The binder covered a mixed surface on a bacterial DUF3276 family protein: the N-terminus and its helix, a set of strands bearing aromatic, aliphatic and asparagine side chains, and the adjoining loops. Every structure and every effect on binding reported here came from computation, not experiment.

Target sequence: MNVKNLTKGLKYKGEAEGKRQTYYVFEGSGYYFVISFKKNDPNTGNFNVVESDAVEYVLKKFSGSNGITAKDVFKASSKTRYFYGDLEALNVLYVLVATNRAKVDGRYKSMALYFNIK

Starting nanobody sequence: EVQLVESGGGLVQPGGSLRLSCAASGFTFSRYNMSWVRQAPGKGLEWVATILYVLGLIDYVDSVKGRFTISRDNAKKSLYLQMNSLRAEDTAVYYCARSGGNIFYFDYRGQGTLVTVSS

A model of the two together, with the target as the first chain:
Amino acid sequence: MNVKNLTKGLKYKGEAEGKRQTYYVFEGSGYYFVISFKKNDPNTGNFNVVESDAVEYVLKKFSGSNGITAKDVFKASSKTRYFYGDLEALNVLYVLVATNRAKVDGRYKSMALYFNIK
Amino acid sequence: EVQLVESGGGLVQPGGSLRLSCAASGFTFSRYNMSWVRQAPGKGLEWVATILYVLGLIDYVDSVKGRFTISRDNAKKSLYLQMNSLRAEDTAVYYCARSGGNIFYFDYRGQGTLVTVSS
């Protein structure tokens, strides 16, 4: 499976640094795509679909918040159907970073990433 | 309960065509990415094609490009593989597979349908 073929018609929006790898963010018609590559195979990796509505929900709910984690976002979103776990919330946060609407707060020395939402 | 049921396999001569179908039930089909994978006798699983649930995004393994066409019908909750110009090396059990946001992880797979390409 070649991730580059899947992104040919999508608009590149930027990237976010995760703990172990860089995530690249693309956009197409109501969706974002959060993509990473395996170190040994640039044609395979993670390819996650994120609804634009989920991104706007998180931005609205957490605008101005500092030091938040994907777990915080998931727990606060229990009444919605956007997330089934921390990973989906993390992908939304990566979209916010890639689109310059959030930043990773590097002052935290933790296994989890902490985010500051603009 | 998630179910994926493949059909349309059979014996066909080289250069022939087959159309595989996969009937899905027990989940919201239109919200999932779908793939075909195959297993030739004595070999491991090989990814064949993927169709995303959004934007009609599709990819194929190089060996089938131009010969195979993946498609889906969300109203019928069905996945298809049109296989043209079949070759002996296409002989395999073909499986319909589902994935969520991570398209490299298949959380359900059907029981498969056998395609035999032989003179």
């Amino acid at each position: 499976m070649n991730v580059k073929n899947l992104t040919k018609g999508l608009k590149y929006k930027g990237e976010a640094e995760g703990k172990r790898q860089t995530y690249y963010v693309f956009e197409g018609s109501g969706y974002y795509f959060v993509i990473s590559f395996k170190k040994n195979d640039p044609n395979t990796g993670n390819f996650n679909v994120v609804e634009s509505d989920a991104v706007e929900y998180v931005l609205k709910k957490f605008s101005g918040s500092n030091g938040i984690t994907a777990k915080d976002v998931f727990k606060a979103s229990s009444k919605t159907r956007y997330f089934y776990g921390d990973l989906e919330a993390l992908n939304v946060l990566y979209v916010l970073v890639a689109t310059n609407r959030a930043k990773v707060d590097g002052r935290y020395k933790s296994m989890a990433l902490y985010f500051n939402i603009k | 309960e998630v179910q994926l049921v493949e059909s349309g396999g059979g014996l066909v001569q080289p250069g022939g065509s087959l159309r595989l179908s996969c009937a899905a039930s027990g989940f919201t089909f239109s919200r999932y990415n779908m793939s075909w994978v195959r297993q030739a006798p004595g070999k491991g699983l090989e990814w064949v094609a993927t169709i995303l649930y959004v934007l009609g995004l599709i990819d194929y393994v190089d060996s089938v490009k131009g010969r195979f066409t993946i498609s889906r019908d969300n109203a019928k909750k069905s996945l298809y593989l049109q296989m043209n110009s079949l070759r002996a090396e296409d002989t395999a059990v073909y499986y319909c597979a589902r994935s969520g946001g991570n398209i490299f992880y298949f959380d359900y797979r059907g029981q498969g349908t056998l395609v035999t390409v032989s003179s």

Residues were numbered sequentially along each chain, not by an antibody scheme. At the start, the binder's CDR2 lay against target Leu10, Tyr31, Phe33, Phe47 and Val49, and its Asp59 hydrogen-bonded to target Asn5 and the backbone of Asn2. CDR3 met target Met1 and the stretch from Thr44 to Asn48. Each round made substitutions in the parent sequence, meaning the best binder so far.

## Round 1: position 57

Compared with the parent sequence, p.Leu57Met produced about equivalent predicted binding. In CDR2, Leu57 had rested on target Leu10 and Phe33, whereas methionine touched Leu6 and Phe33. Trading one hydrophobic neighbor for another was apparently an even exchange, and leucine was retained.

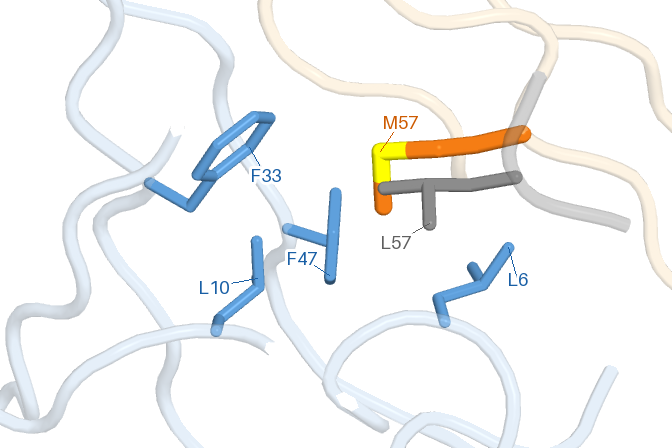
Binder p.Leu57Met beside target Leu6, Leu10, Phe33 and Phe47, with the old side chain gray, the new one orange and target residues blue. These views use one predicted model apiece and draw its polar contacts as dashes; the text counts only contacts that most of the models share.

## Round 2: position 33

The substitution p.Asn33His appeared to improve modelled binding. In CDR1, Asn33 had made no consistent contact, while histidine grazed target Phe47 and Val49. The larger ring may have filled space beside these strand residues, although such light contact was only a partial explanation. The variant became the parent sequence.

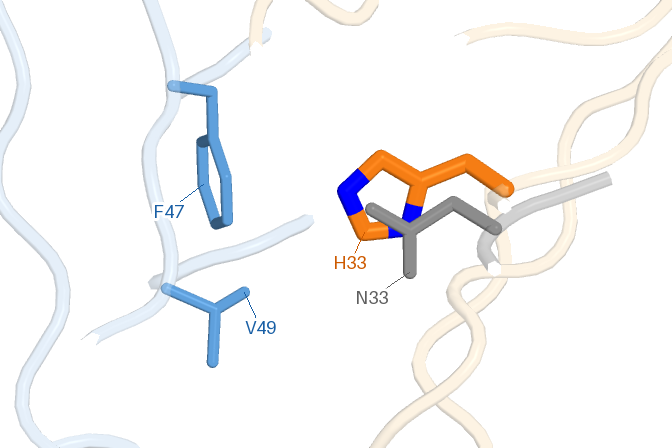
Binder p.Asn33His with target Phe47 and Val49.

## Round 3: positions 52 and 55

For p.Leu52Thr + p.Leu55Trp, the predicted effect on binding was unfavorable. In CDR2, Leu52 had lain against target Phe47, and Leu55 against target Gly28, Tyr31 and Phe33. The variant could not be placed reliably, so its contacts were unknown. Threonine may have been too polar or tryptophan too bulky, and neither was kept.

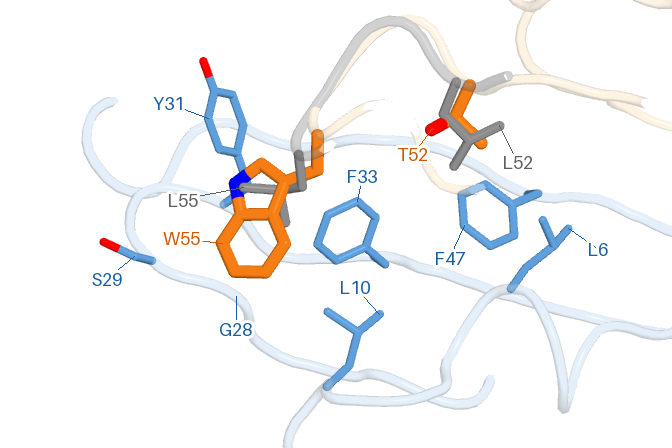
Binder p.Leu52Thr + p.Leu55Trp near target Gly28, Tyr31, Phe33 and Phe47.

## Round 4: positions 33 and 103

Computed against the parent sequence, p.His33Val + p.Ile103Leu was strongly negative for binding. Binder His33 had brushed target Phe47 and Val49, and Ile103 in CDR3 had packed against target Met1 and Phe47. No dependable pose emerged. Both new residues were hydrophobic, suggesting that nonpolar character alone was insufficient, but their effects could not be separated. The pair was dropped.

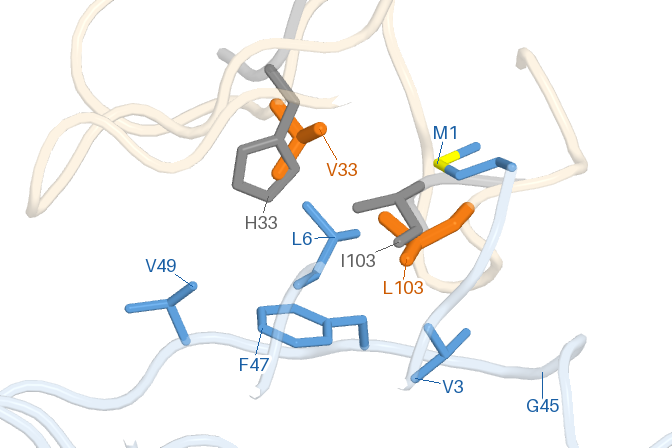
Binder p.His33Val + p.Ile103Leu among target Met1, Leu6, Phe47 and Val49.

## Round 5: position 55

Introduced into the parent sequence, p.Leu55Ile produced a loss in predicted binding. Leucine had fitted against target Gly28, Tyr31 and Phe33, but with isoleucine the binder's placement became uncertain. Because the two are isomers, shape was the likely cause: branching next to the backbone may have disturbed the loop or its fit against the aromatic rings. Leucine stayed.

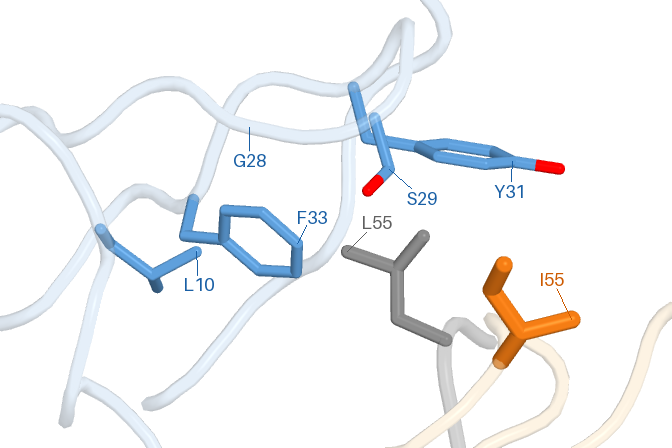
Binder p.Leu55Ile beside target Gly28, Ser29, Tyr31 and Phe33.

## Round 6: positions 55 and 103

Relative to the parent sequence, p.Leu55Gly + p.Ile103Leu gave looser predicted binding. Glycine gave up the packing against target Gly28, Tyr31 and Phe33, while Leu103 met target Met1 and Phe47 as isoleucine had. Elsewhere, binder Leu52 reached target Leu6 and binder Gly101 gained a backbone hydrogen bond with target Phe47, but binder Asn102 lost its bond to target Asn46. The missing side chain at 55 seemed the likeliest cost, though it was not isolated. The parent sequence stood.

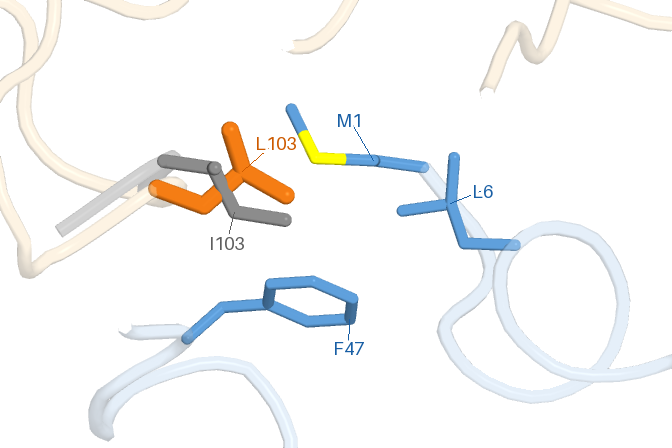
Binder p.Ile103Leu with target Met1, Leu6 and Phe47.

## Round 7: position 106

The substitution p.Phe106Tyr appeared to have essentially no effect on computed binding. In CDR3, Phe106 had only skimmed target Met1, and tyrosine made no lasting contact. The position was probably too peripheral for an added hydroxyl to matter, and phenylalanine was kept.

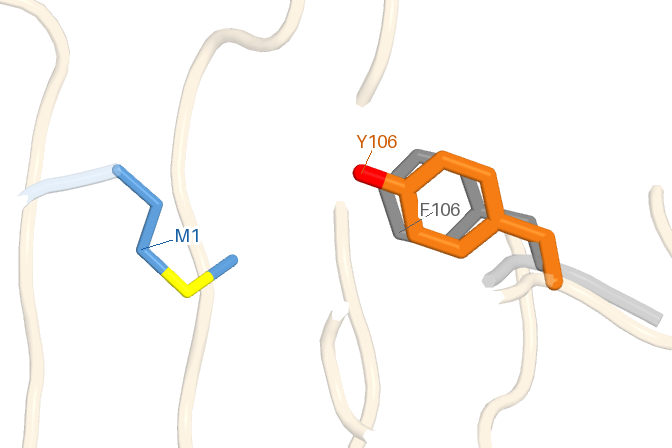
Binder p.Phe106Tyr near target Met1.

## Round 8: positions 53 and 102

For p.Tyr53Glu + p.Asn102Glu, the expected effect on binding was highly unfavorable. Tyr53 in CDR2 had covered target Val49, and Asn102 in CDR3 had packed against and hydrogen-bonded to target Asn46. The variant yielded no trustworthy complex and was set aside. Burying a carboxylate without a complementary charge is costly, which could have applied at either site.

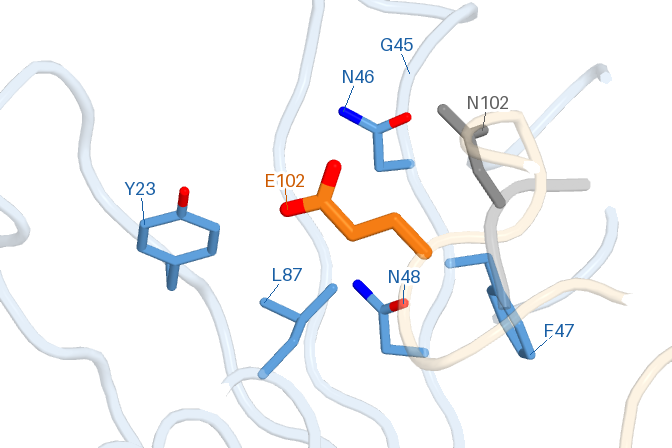
Binder p.Asn102Glu near target Tyr23, Asn46, Asn48 and Leu87.

## Round 9: positions 59 and 103

The computed outcome of p.Asp59Gln + p.Ile103Thr against the parent sequence was sharply negative for binding. In CDR2, Asp59 had hydrogen-bonded to target Asn5 and the Asn2 backbone while touching Asn5 and Leu6. Binder Ile103 had lain on target Met1 and Phe47. Without a reliable new pose, the cause remained open: the longer, neutral glutamine may have misaligned the polar contacts, or threonine may have weakened the hydrophobic packing. Neither went forward.

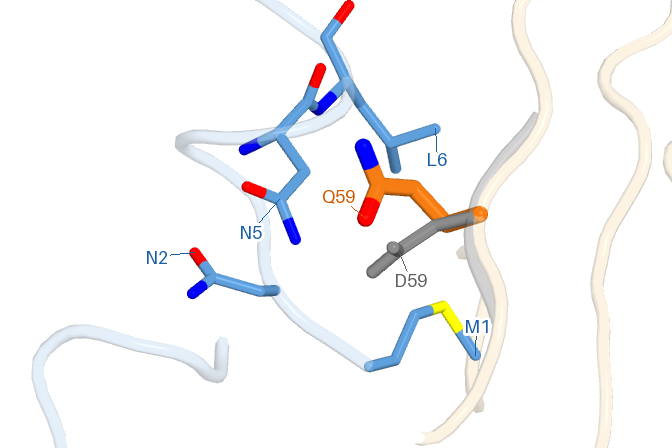
Binder p.Asp59Gln, laid onto the earlier design's pose, with target Met1, Asn2, Asn5 and Leu6.

## Round 10: positions 52 and 57

Introduced into the parent sequence, p.Leu52Val + p.Leu57Ile produced a large gain in predicted binding. The smaller Val52 preserved the contact with target Phe47. Leu57 had touched only target Phe33 in this parent, whereas Ile57 reached Leu6, Leu10, Phe33 and Phe47, bridging helix and strands.

Binder His33 and Gly101 also gained hydrogen bonds to the backbone of target Phe47, and binder Asn102 exchanged its earlier bond to target Asn46 for one involving backbone. The reshaped CDR2 pair may have let the other loops seat more closely, although neither substitution was tested alone. Both were carried forward.

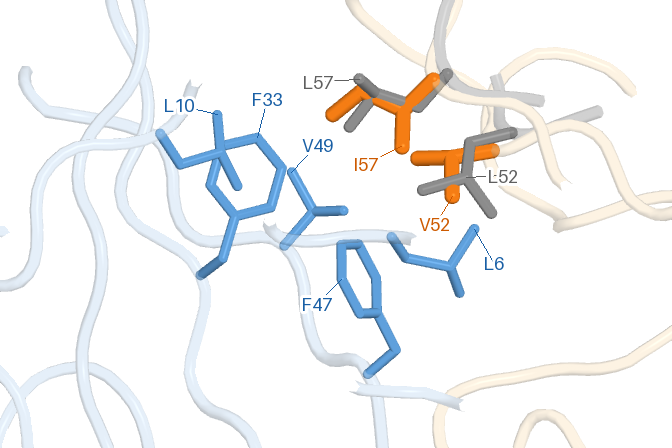
Binder p.Leu52Val + p.Leu57Ile with target Leu6, Leu10, Phe33, Phe47 and Val49.

## Round 11: positions 101 and 103

Compared with the parent sequence, p.Gly101Phe + p.Ile103Met produced looser modelled binding. These CDR3 positions kept their backbone hydrogen bonds with target Phe47 and Gly45, respectively. Phe101 added packing against target Asn48 and Leu87, and Met103 reached target Leu6 as well as Met1 and Phe47. The contacts did not explain the loss, and the pair was discarded.

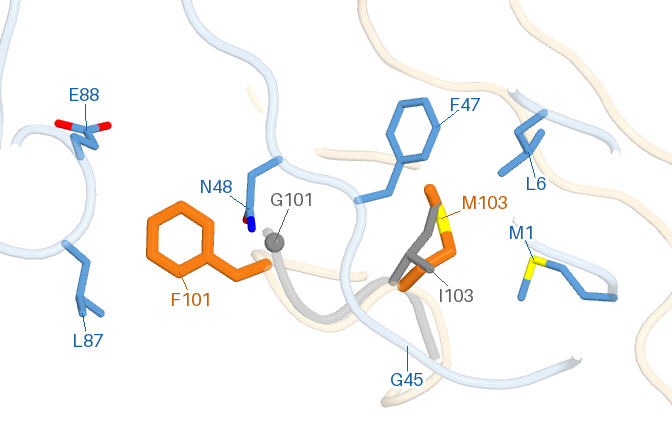
Binder p.Gly101Phe + p.Ile103Met among target Met1, Leu6, Phe47, Asn48 and Leu87.

## Round 12: position 104

The substitution p.Phe104Asp appeared to leave predicted binding about the same. In CDR3, Phe104 had spread over target Met1 and the loop from Pro42 to Gly45. Aspartate still touched target Met1 and Thr44, formed a salt bridge with Lys38, and hydrogen-bonded to Thr44 and the Gly45 backbone. Target Met1 gained contact with binder Phe106 and lost it with binder Thr50. Polar bonds seemingly offset the lost aromatic packing, and the parent sequence was unchanged.

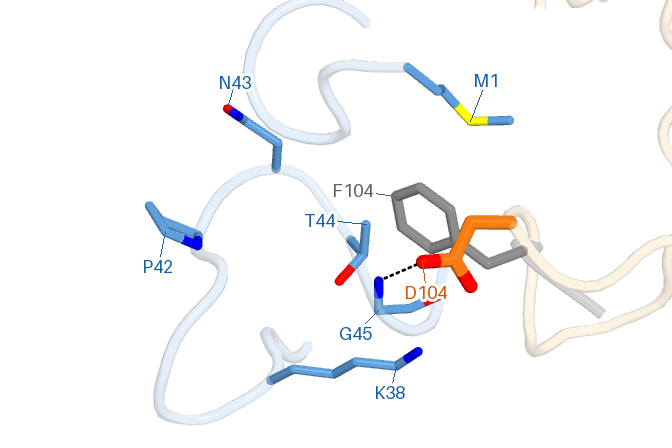
Binder p.Phe104Asp beside target Met1, Lys38, Thr44 and Gly45.

## Round 13: positions 58 and 104

For p.Ile58Thr + p.Phe104Met, the computed effect on binding was favorable. Position 58 in CDR2 made only glancing contact with target Leu6 before and after. Met104 kept phenylalanine's contacts with target Met1 and Asn43 but not those with Pro42, Thr44 and Gly45. This smaller footprint did not account for the gain, and neither substitution could be credited alone. Both entered the parent sequence.

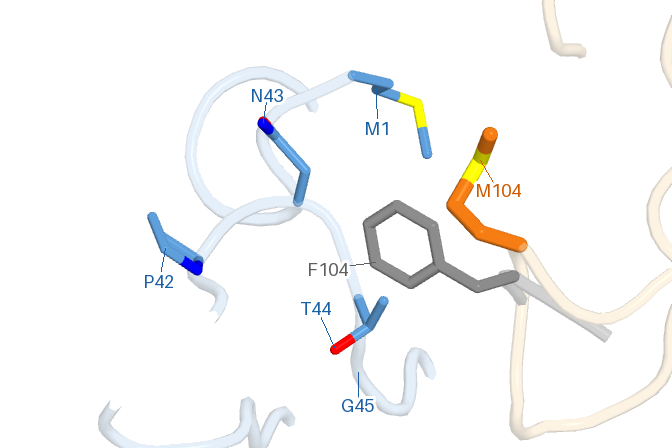
Binder p.Phe104Met with target Met1 and Pro42 through Gly45.

## Round 14: positions 58 and 59

Computed against the parent sequence, p.Thr58Ser + p.Asp59Pro was strongly negative for binding. Binder Thr58 had scarcely reached target Leu6, whereas Asp59 had packed against target Met1 and Asn5 and hydrogen-bonded to the latter. The variant had no well-defined placement and was rejected. Proline was the more plausible cause, since its side chain cannot hydrogen-bond and it constrains the backbone.

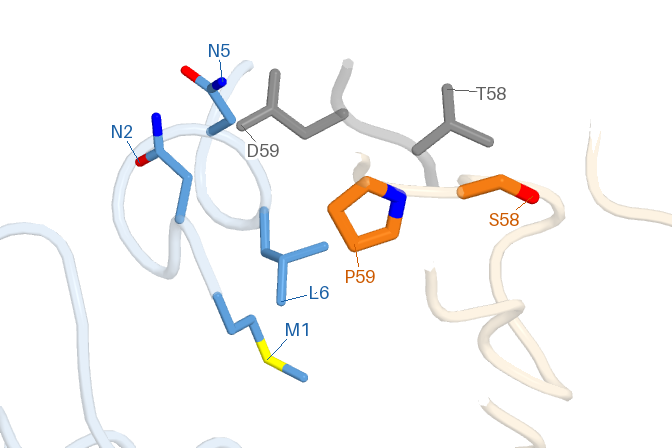
Binder p.Thr58Ser + p.Asp59Pro near target Met1, Asn2, Asn5 and Leu6.

## Round 15: position 50

Placed in the parent sequence, p.Thr50Trp produced a large loss in predicted binding. In CDR2, Thr50 had sat against target Met1, which several other binder side chains also surrounded. An indole probably could not fit there, though the modelled complex was too uncertain to show a clash. Threonine remained.

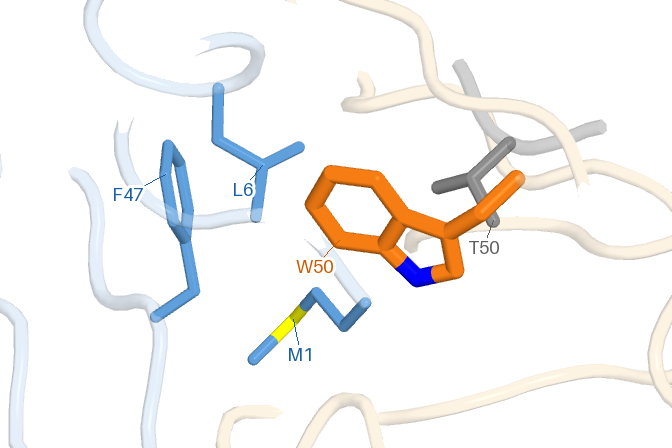
Binder p.Thr50Trp with target Met1, Leu6 and Phe47.

## Round 16: positions 52 and 53

Relative to the parent sequence, p.Val52Phe + p.Tyr53Leu gave far looser predicted binding. Binder Val52 had nestled against target Leu6 and Phe47, and Tyr53 against target Val49. No credible pose was obtained. Phenylalanine may have overfilled the space at 52, or leucine may have replaced the tyrosine ring poorly. Neither was adopted.

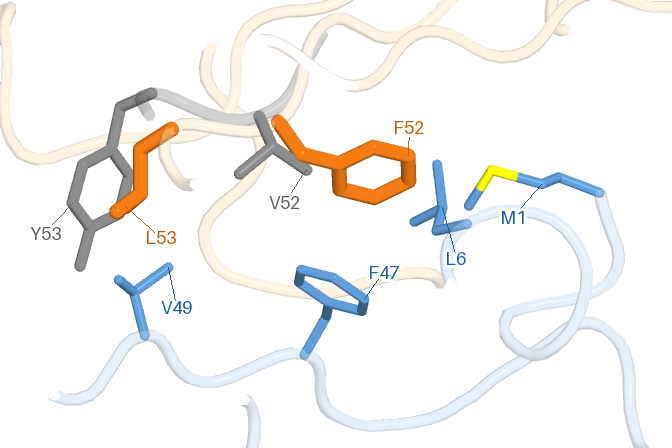
Binder p.Val52Phe + p.Tyr53Leu, laid onto the earlier design's pose, with target Met1, Leu6, Phe47 and Val49.

## Round 17: positions 59 and 103

The pair p.Asp59Asn + p.Ile103Leu appeared to impair modelled binding. Asn59 lost aspartate's contacts with target Met1 and Asn5, including the hydrogen bond, and instead bonded to the target's Asn2 backbone and touched Leu6. Leu103 retained isoleucine's contacts with target Met1, Gly45 and Phe47 and added Val3 and Leu6. Losing the carboxylate may have mattered, but every variant carrying Leu103 had fared worse, so either could have been responsible. The parent sequence was retained.

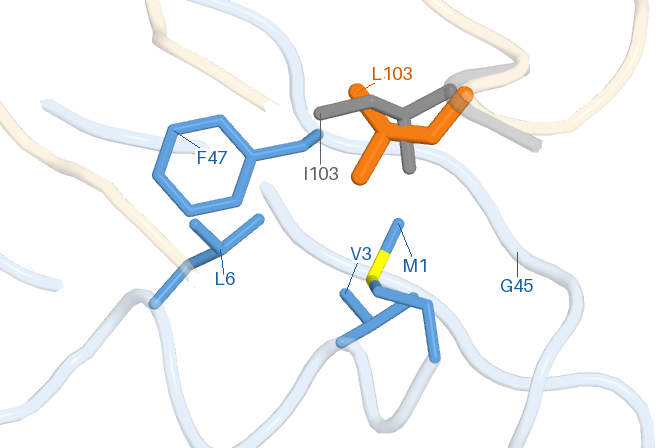
Binder p.Ile103Leu among target Met1, Val3, Leu6, Gly45 and Phe47.

## What the predictions favored

The best design was that of round 13, carrying p.Asn33His + p.Leu52Val + p.Leu57Ile + p.Ile58Thr + p.Phe104Met. Its predicted binding was far better than the start's, and its interface was modelled with confidence.

Final sequence: EVQLVESGGGLVQPGGSLRLSCAASGFTFSRYHMSWVRQAPGKGLEWVATIVYVLGITDYVDSVKGRFTISRDNAKKSLYLQMNSLRAEDTAVYYCARSGGNIMYFDYRGQGTLVTVSS

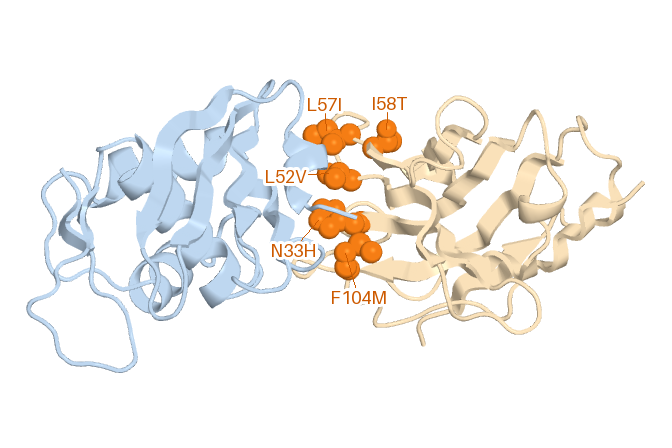
The whole final complex, with the target pale blue, the binder pale orange and side chains that differ from the start as orange spheres.

The predictions favored a closely fitted hydrophobic CDR2. Binder Val52 and Ile57 together covered target Leu6, Leu10, Phe33 and Phe47, while binder Tyr53, Val54 and Leu55 covered target Tyr31, Phe33 and Val49. At 55, leucine was preferred even to its isomer. Target Met1 was enclosed by binder Trp47, a small Thr50, Ile103 and Met104. Every replacement of Ile103 accompanied a predicted loss, though always alongside another substitution.

The favored polar contacts ran from binder His33 to the target Phe47 backbone, from binder Asp59 to target Asn5, and from the backbone of binder residues 101 to 103 to target Gly45 through Phe47. Binder positions 104 and 106 were more tolerant, with 104 accepting quite different chemistry.

The predictions argued most directly against great bulk at binder position 50 and branching next to the backbone at 55. Paired substitutions also cautioned against large aromatics at 52, 55 or 101, glycine at 55, glutamate at 53 or 102, and replacing Asp59. On this surface, fit appeared to count for more than added contact.